The target is an RNA-binding protein from Candidatus Cloacimonadota, and the binder is a 75-residue helical minibinder. The structures and binding effects described here all came from computation; nothing was measured.

Target sequence: MRIDLLMNKLCLTKTRSIAKNACDKGLISVNGKAAKASLIVKANDIVEMKLYGYLHQFRLNEIPTGNVAKKDAANYYEMLKREPLE

Starting design: GLEEAYRAAKERYGFSDEQADLAVEAVRVLREFRRRGFARKDKAVVNNYLALVGDADNPEVRRAFYRLLAEFVNQ

A model of the two together, with the target as the first chain:
């Protein structure tokens, strides 16, 4: 699954467009490397994102295979760090 | 409040719904950071939200965003 779609499906961004803009601006990294919006992510990837005034770092537990209910979205990742941006 | 900031974004500055939502969220986060003593982080937060705003390279959009934040964050 592309990271820009994943971020929207897991309710990490309000829209997929925001996720794409974040990738284009170098605000999303996967396993320590800046991610293009088209990057295919997999289970156990470490994602770092600078969104909404915070630095988030999380590990993907599982890649969804369909639609994700908002209440279930947090089951797909483990938040490791969330800190105000510097 | 934040409803007033949203209305200003839409009516005074002509923002799209997405731009207005991001701008109002920026107001909320900047107010929170100031309450927590993180005022030195204002520039980083503003730049972060501007990176997410569509058409942010447009000088009119950037100016409007800064003016809205100055009006509603410093209250």
């Amino acid at each position: 699954m592309r990271i820009d779609l994943l971020m929207n499906k897991l309710c990490l961004t309000k829209t997929r467009s925001i996720a794409k803009n974040a990738c284009d601006k170098g605000l999303i990294s996967v396993n320590g490397k800046a991610a293009k919006a088209s990057l295919i992510v997999k289970a156990n990837d470490i994602v770092e994102m600078k969104l909404y005034g915070y630095l988030h770092q999380f590990r993907l537990n599982e890649i969804p295979t369909g639609n994700v209910a908002k209440k279930d979205a947090a089951n797909y990742y483990e938040m490791l760090k969330r800190e105000p941006l510097e | 409040g934040l409803e007033e900031a949203y209305r200003a974004a839409k009516e005074r500055y002509g923002f799209s719904d997405e731009q207005a939502d991001l701008a109002v969220e920026a107001v909320r986060v900047l107010r929170e950071f100031r309450r927590r003593g993180f005022a030195r982080k204002d520039k980083a937060v503003v730049n972060n939200y501007l990176a997410l705003v569509g058409d942010a390279d447009n000088p009119e959009v950037r100016r409007a965003f800064y003016r809205l934040l100055a009006e509603f964050v410093n209250q």

In the model, the starting design laid its second and third helices against the target. Binder helix 2 met the target helix that carries I18: E18 hydrogen-bonded to target T15 and packed on I18, D21 formed a salt bridge with target K14, and L22 packed on target I18 and Y52. Further along, F33 packed on target Y54 and P84. Binder helix 3 covered the target's strand-and-loop stretch from K50 to G53 and its C-terminal end. There the side chain of N48 hydrogen-bonded to the backbone of target K50, Y52 and G53, while V45, Y49 and L52 packed around it. F38, K41 and A44 reached target residues P84 to E86.

## Mutant 1: F33H and A51G

This mutant carried F33H in helix 2 and A51G in helix 3. It scored above the starting design and became the parent. F33 had packed on target Y54 and P84, whereas H33 kept no steady contact. A51 had packed on target K25, and G51 only brushed N21, A22, K25 and L27. Elsewhere, E18 gained packing on target T15 and A44 on E86, while K41 lost its packing on P84. The contacts at the two mutated positions shrank, so they don't explain the gain, and the two mutations were not separated.

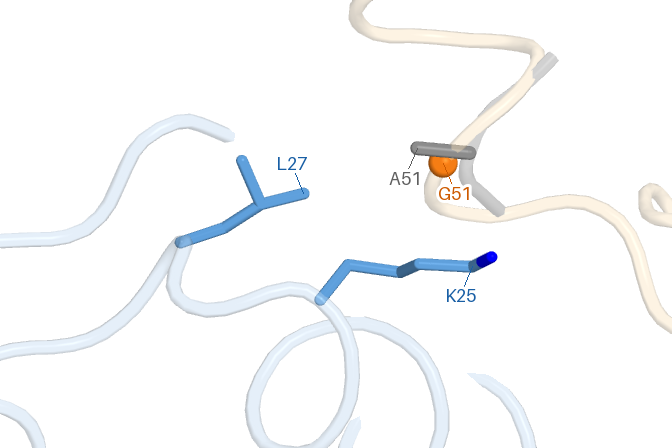
Close-up of A51G, with the old side chain in gray, the new one in orange and target residues K25 and L27 in blue. Here and below, any dashes link polar atoms that lie close in one sampled model; the text follows the consensus of the predictions, so the two can differ.

## Mutant 2: D21N and D57K

D21N sat in helix 2 and D57K in a loop near the end of helix 3. The mutant is expected to be a much weaker binder than the parent, which was kept. Both aspartates had formed salt bridges, D21 with target K14 and D57 with target K25; the mutant's complex could not be modelled with confidence. A likely reason is charge: asparagine is neutral, and lysine would repel K25. The pair does not show which mutation cost more.

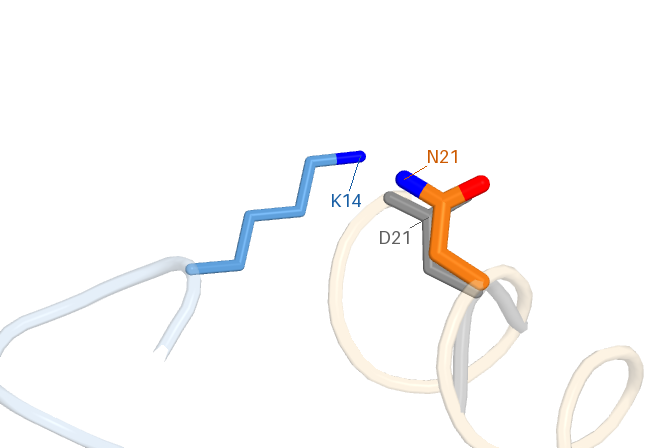
Close-up of D21N laid onto the earlier design's pose, with target residue K14.

## Mutant 3: A44E and N48A

Both mutations, A44E and N48A, fell in helix 3. By the score the mutant was far inferior, and the parent stayed. A44 had packed on target L85 and E86, and N48 had hydrogen-bonded to the backbone of target K50, Y52 and G53 while packing on L85. No reliable placement survived the change. Alanine cannot make side-chain hydrogen bonds, which probably hurt, though a new glutamate beside target E86 may have contributed too.

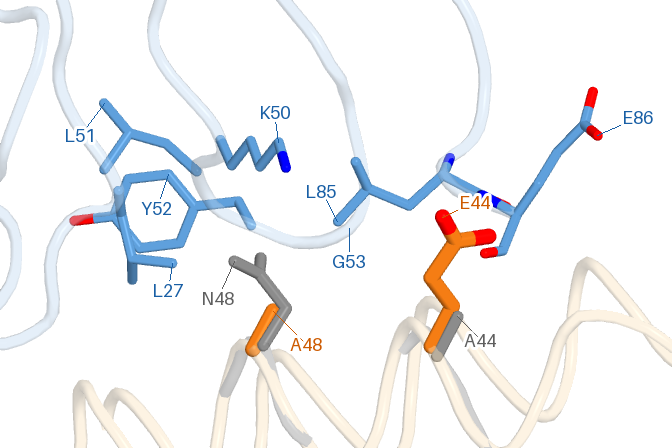
Close-up of N48A and A44E laid onto the earlier design's pose, with target residues including K50, Y52, G53, L85 and E86.

## Mutant 4: E25D and A44G

Here E25D changed helix 2 and A44G changed helix 3. The score dropped far below the parent's, so the parent was unchanged. E25 had no steady contact with the target, while A44 packed on target L85 and E86. The mutant's pose was too uncertain to read. Glycine has no side chain to pack and tends to loosen helices, so A44G is the likelier culprit, but the pair leaves that unproven.

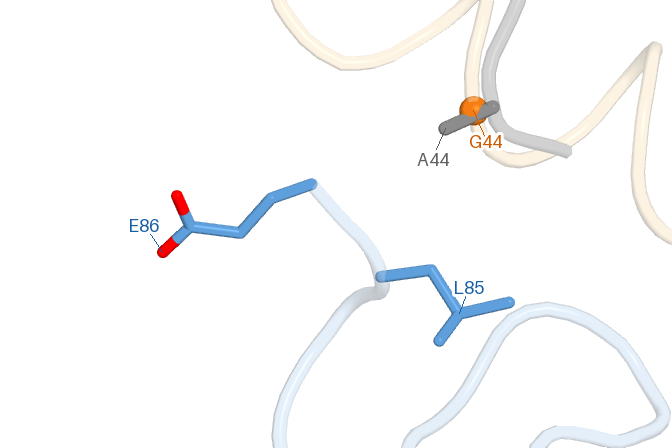
Close-up of A44G, with target residues L85 and E86.

## Mutant 5: D21E and G51A

D21E lengthened an acidic side chain in helix 2, and G51A restored the starting residue in helix 3. The mutant is expected to be a weaker binder than the parent, which went forward again. E21 kept the salt bridge with target K14, and A51 regained its packing on target K25. Nothing in these contacts accounts for the loss, a reminder that an added contact need not improve the prediction.

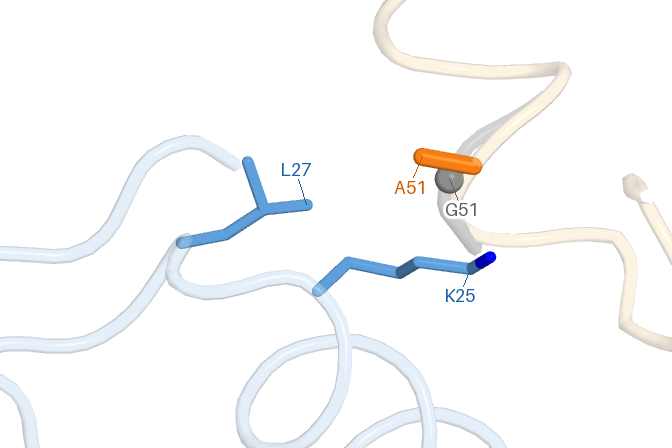
Close-up of G51A, with target residues K25 and L27.

## Mutant 6: D21N and V53I

D21N returned, this time with V53I, in the loop after helix 3. The mutant scored far below the parent, and the parent stood. D21 had its salt bridge with target K14, and V53 merely grazed target N21. The modelled complex lost its definition. The missing charge opposite K14 is again a plausible cause, but the part played by V53I is unknown.

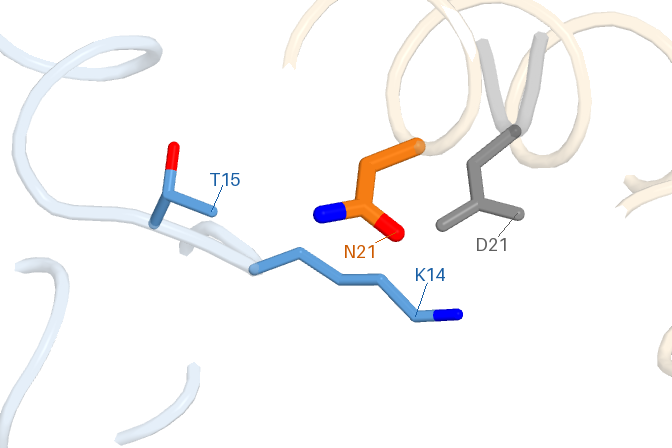
Close-up of D21N, with target residues K14 and T15.

## Mutant 7: K41L and N48D

These two helix 3 mutations replaced a lysine near the target's C-terminal end and the asparagine facing its backbone. The result was far inferior by the score, leaving the parent in place. K41 had made only light contact with target P84, L85 and E86; N48 had its hydrogen bonds to the backbone of K50, Y52 and G53. The new pose could not be trusted. Aspartate is close to asparagine in size but charged and without the amide, which may have spoiled the hydrogen bonding.

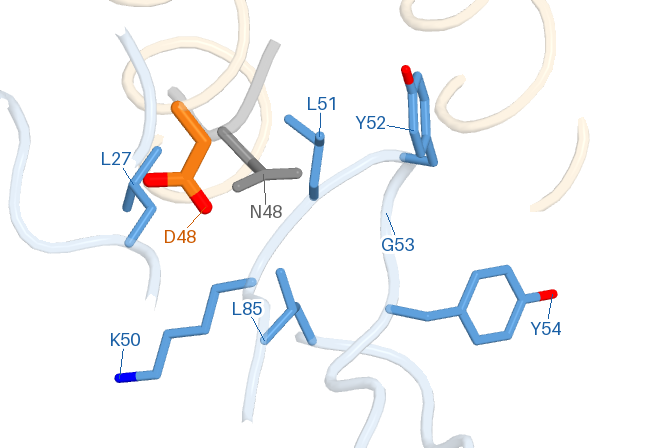
Close-up of N48D, with target residues including K50, Y52, G53 and L85.

## Mutant 8: L22P

The single mutation L22P put a proline within helix 2. The mutant is expected to bind much more weakly than the parent, which was retained. L22 had packed on target I18 and Y52, and after the change the model gave no dependable arrangement. Proline disrupts helices, so the damage probably reached beyond one lost greasy contact.

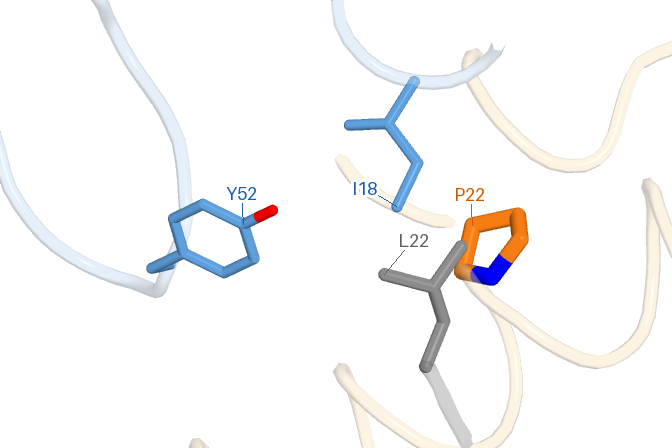
Close-up of L22P, with target residues I18 and Y52.

## Mutant 9: N48H

N48H changed only the helix 3 asparagine. The score fell far below the parent's, and the parent was kept. Because this mutation stood alone, the loss belongs to position 48. Its side chain had hydrogen-bonded to the backbone of target K50, Y52 and G53 and packed on L85; with histidine, the complex was no longer confidently placed. Histidine can also hydrogen-bond, but it is bulkier, and its ring probably fits poorly where asparagine's small amide did well.

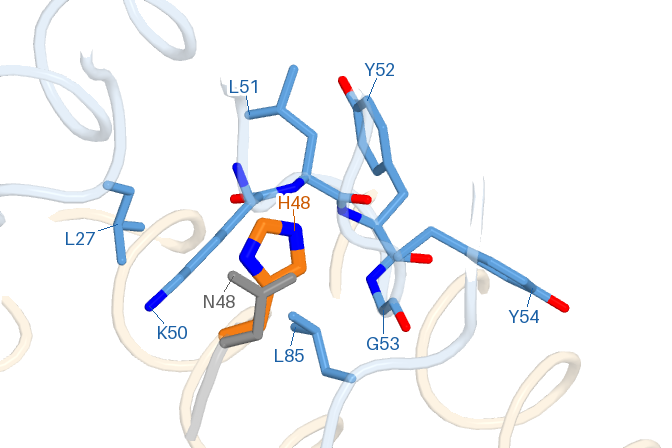
Close-up of N48H laid onto the earlier design's pose, with target residues including K50, Y52, G53 and L85.

## Mutant 10: E18V and A44V

E18V, in helix 2, was paired with A44V, in helix 3. By the score the mutant was far inferior, so the parent did not change. E18 had hydrogen-bonded to target T15 and packed on T15 and I18, while A44 had packed on target L85 and E86. Confidence in the pose collapsed. Valine cannot replace glutamate's hydrogen bond, which may be part of the cause, but the effect of the larger side chain at 44 was not isolated.

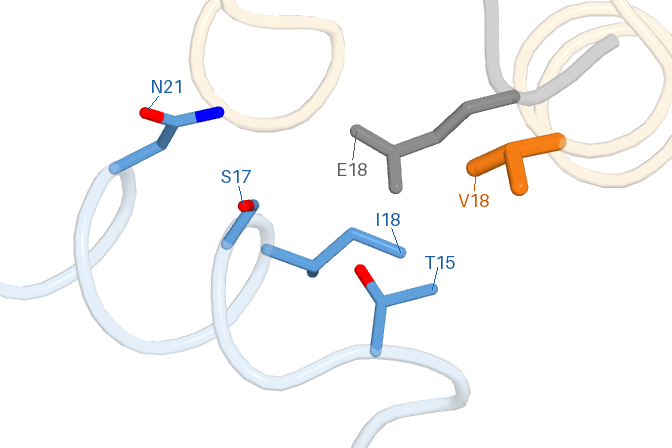
Close-up of E18V, with target residues T15, S17, I18 and N21.

## Mutant 11: K41M

K41M was tested alone in helix 3. It is expected to be a far weaker binder than the parent, which remained in use. In the parent, K41 only skimmed target P84, L85 and E86, and the mutant had no trustworthy pose to compare. Such slight contacts do not explain so large a drop.

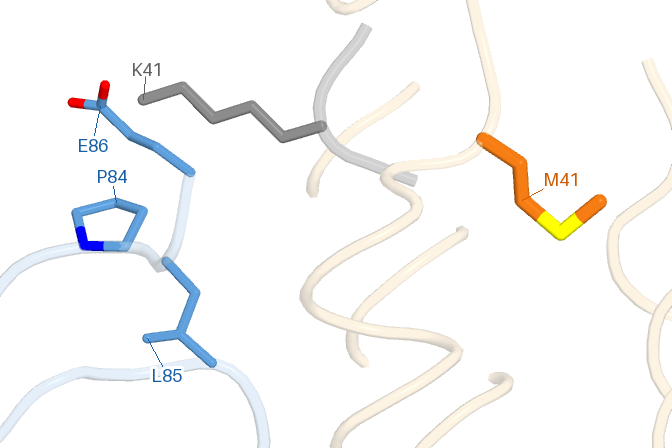
Close-up of K41M laid onto the earlier design's pose, with target residues P84, L85 and E86.

## Mutant 12: V53M

V53M was a single mutation in the loop after helix 3. It scored above the parent and replaced it. Both V53 and M53 touched target N21 only lightly, and E18 lost its packing on target T15. The gain belongs to this mutation, but the contacts do not show where it came from.

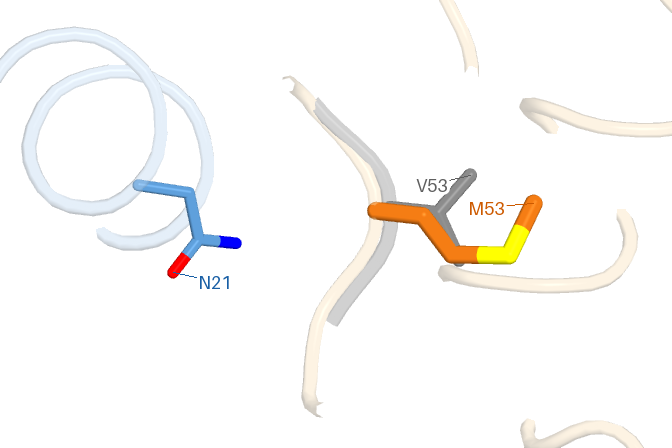
Close-up of V53M, with target residue N21.

## Mutant 13: E18R and A56M

E18R reversed a charge in helix 2, and A56M enlarged a loop residue. The mutant scored far below the parent, which was carried on. E18 now hydrogen-bonded to target T15 and S17 and packed on I18, whereas A56 just grazed target K25. The mutant's interface could not be resolved. Arginine's positive charge near target K14 may have been unwelcome, but A56M could also have done harm.

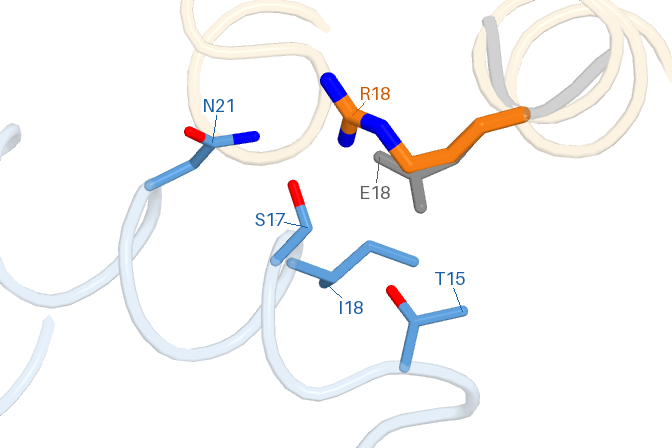
Close-up of E18R laid onto the earlier design's pose, with target residues T15, S17, I18 and N21.

## Mutant 14: D21W and V29T

Both mutations, D21W and V29T, lay in helix 2. The mutant was superior by the score and became the parent. In the model of the previous parent, D21 no longer held a steady contact; W21 packed on target K14, I18 and Y52. T29 lightly touched target Y52 and G53, where V29 had made no steady contact, and L22 lost its packing on Y52. Tryptophan's broad aromatic surface probably made up for the lost charge, though V29T was never tested separately.

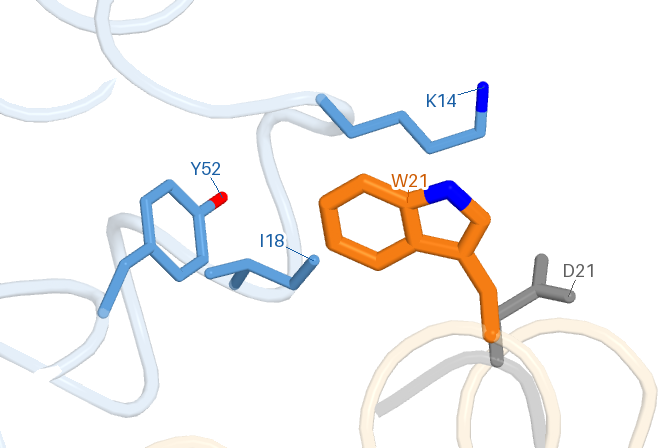
Close-up of D21W, with target residues K14, I18 and Y52.

## Mutant 15: R67E

R67E reversed a charge in helix 4. The score was about level with the parent's, and the mutation was not adopted. Neither R67 nor E67 had a steady contact with the target, which fits the absence of a clear effect.

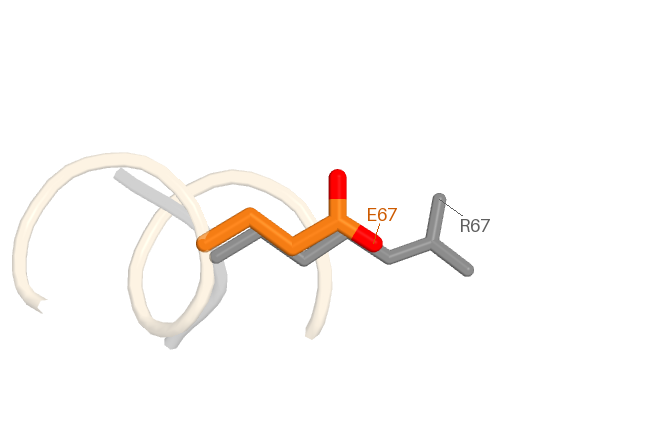
Close-up of R67E, with no target residue close enough to be drawn.

## Mutant 16: F38L and K41Y

F38L and K41Y changed two helix 3 residues near the target's C-terminal end. The mutant scored about the same as the parent, which was kept. F38 had packed on target P84, and L38 barely reached it. K41 had packed on P84 and formed a salt bridge with target E86; Y41 packed on both. The tyrosine's aromatic packing may have offset what the other changes lost.

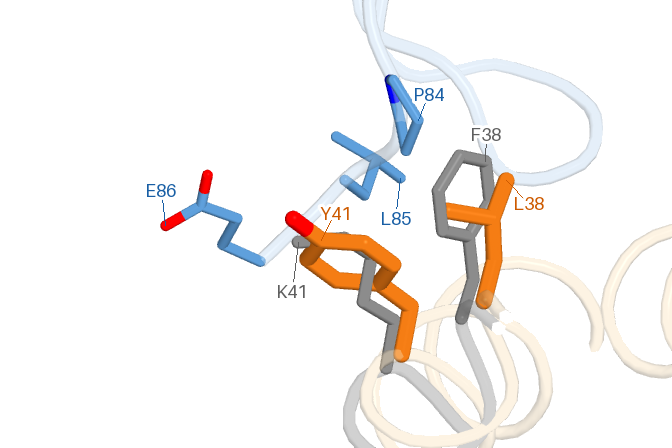
Close-up of K41Y and F38L, with target residues P84, L85 and E86.

## Mutant 17: F38W

F38W was a single mutation in helix 3. It is expected to be a stronger binder than its parent and took over that role. Both F38 and W38 packed on target P84. Tryptophan's larger aromatic surface, which suits packing against proline, is the probable reason.

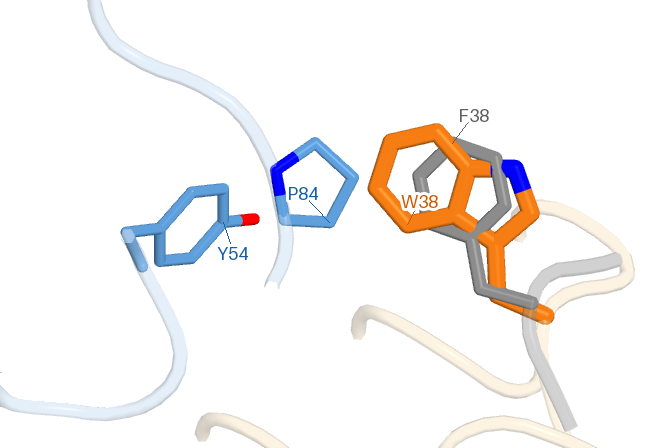
Close-up of F38W, with target residues Y54 and P84.

## Mutant 18: E18F and E32R

E18F and E32R both altered helix 2. By the score the mutant was far inferior, and the parent held. E18 had hydrogen-bonded to target T15 and S17 and packed on I18, while E32 only grazed target Y54. No confident arrangement emerged from the model. Phenylalanine cannot supply the glutamate's side-chain hydrogen bonds, a likely part of the loss, with the share due to E32R unknown.

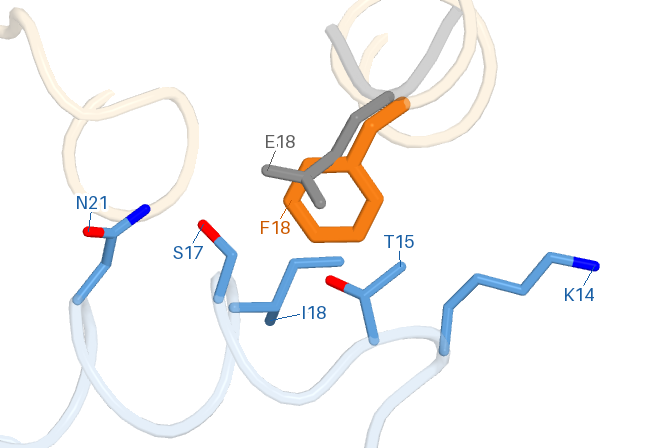
Close-up of E18F laid onto the earlier design's pose, with target residues including T15, S17 and I18.

## The final design

The best design overall was the F38W mutant, which also carried D21W, V29T, F33H, A51G and V53M. It scored far above the starting design, and its interface was predicted with confidence. In this last model, H33 hydrogen-bonded to and packed on target Y54.

Final design: GLEEAYRAAKERYGFSDEQAWLAVEAVRTLREHRRRGWARKDKAVVNNYLGLMGDADNPEVRRAFYRLLAEFVNQ

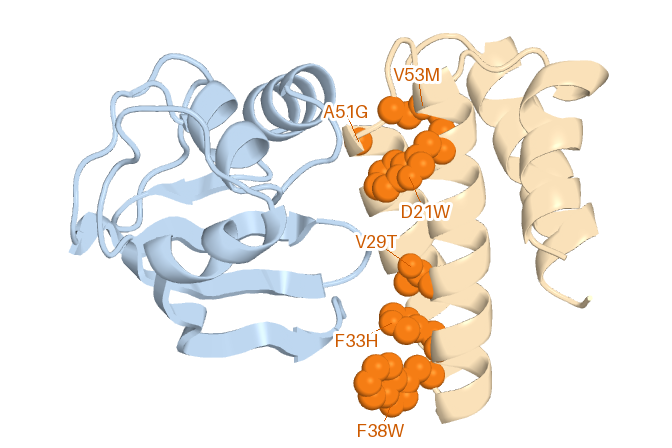
The whole final complex, with the target in pale blue, the binder in pale orange and the side chains that differ from the start as orange spheres.

## What this target wants from a binder

The predictions most clearly favored asparagine at binder position 48, where its side chain hydrogen-bonded to the backbone of target K50, Y52 and G53. Histidine alone was far worse there, and alanine and aspartate failed in pairs. Position 22 should stay compatible with a helix: leucine packed on target I18, and proline was very costly.

A broad aromatic served well at position 38, against target P84, where tryptophan alone improved on phenylalanine. Tryptophan also looked favorable at position 21, over target K14, I18 and Y52, although it arrived with V29T. Asparagine there fared badly in both of its pairs.

Glutamate at position 18, near target T15 and S17, and the small alanine at 44, against L85 and E86, are best left alone. Every mutant that changed either one did far worse, but always with a second mutation present. Position 41 is less clear: methionine alone was far worse than lysine, while tyrosine was tolerated alongside F38L, so lysine is the safer choice. Methionine at 53 helped by itself, for reasons the contacts don't show. Glycine at 51 was favored only in combinations.

For a new binder, the predictions favor keeping the polar side chains that hydrogen-bond to the target, placing wide aromatics over P84 and around K14, I18 and Y52, and avoiding proline within the contacting helices.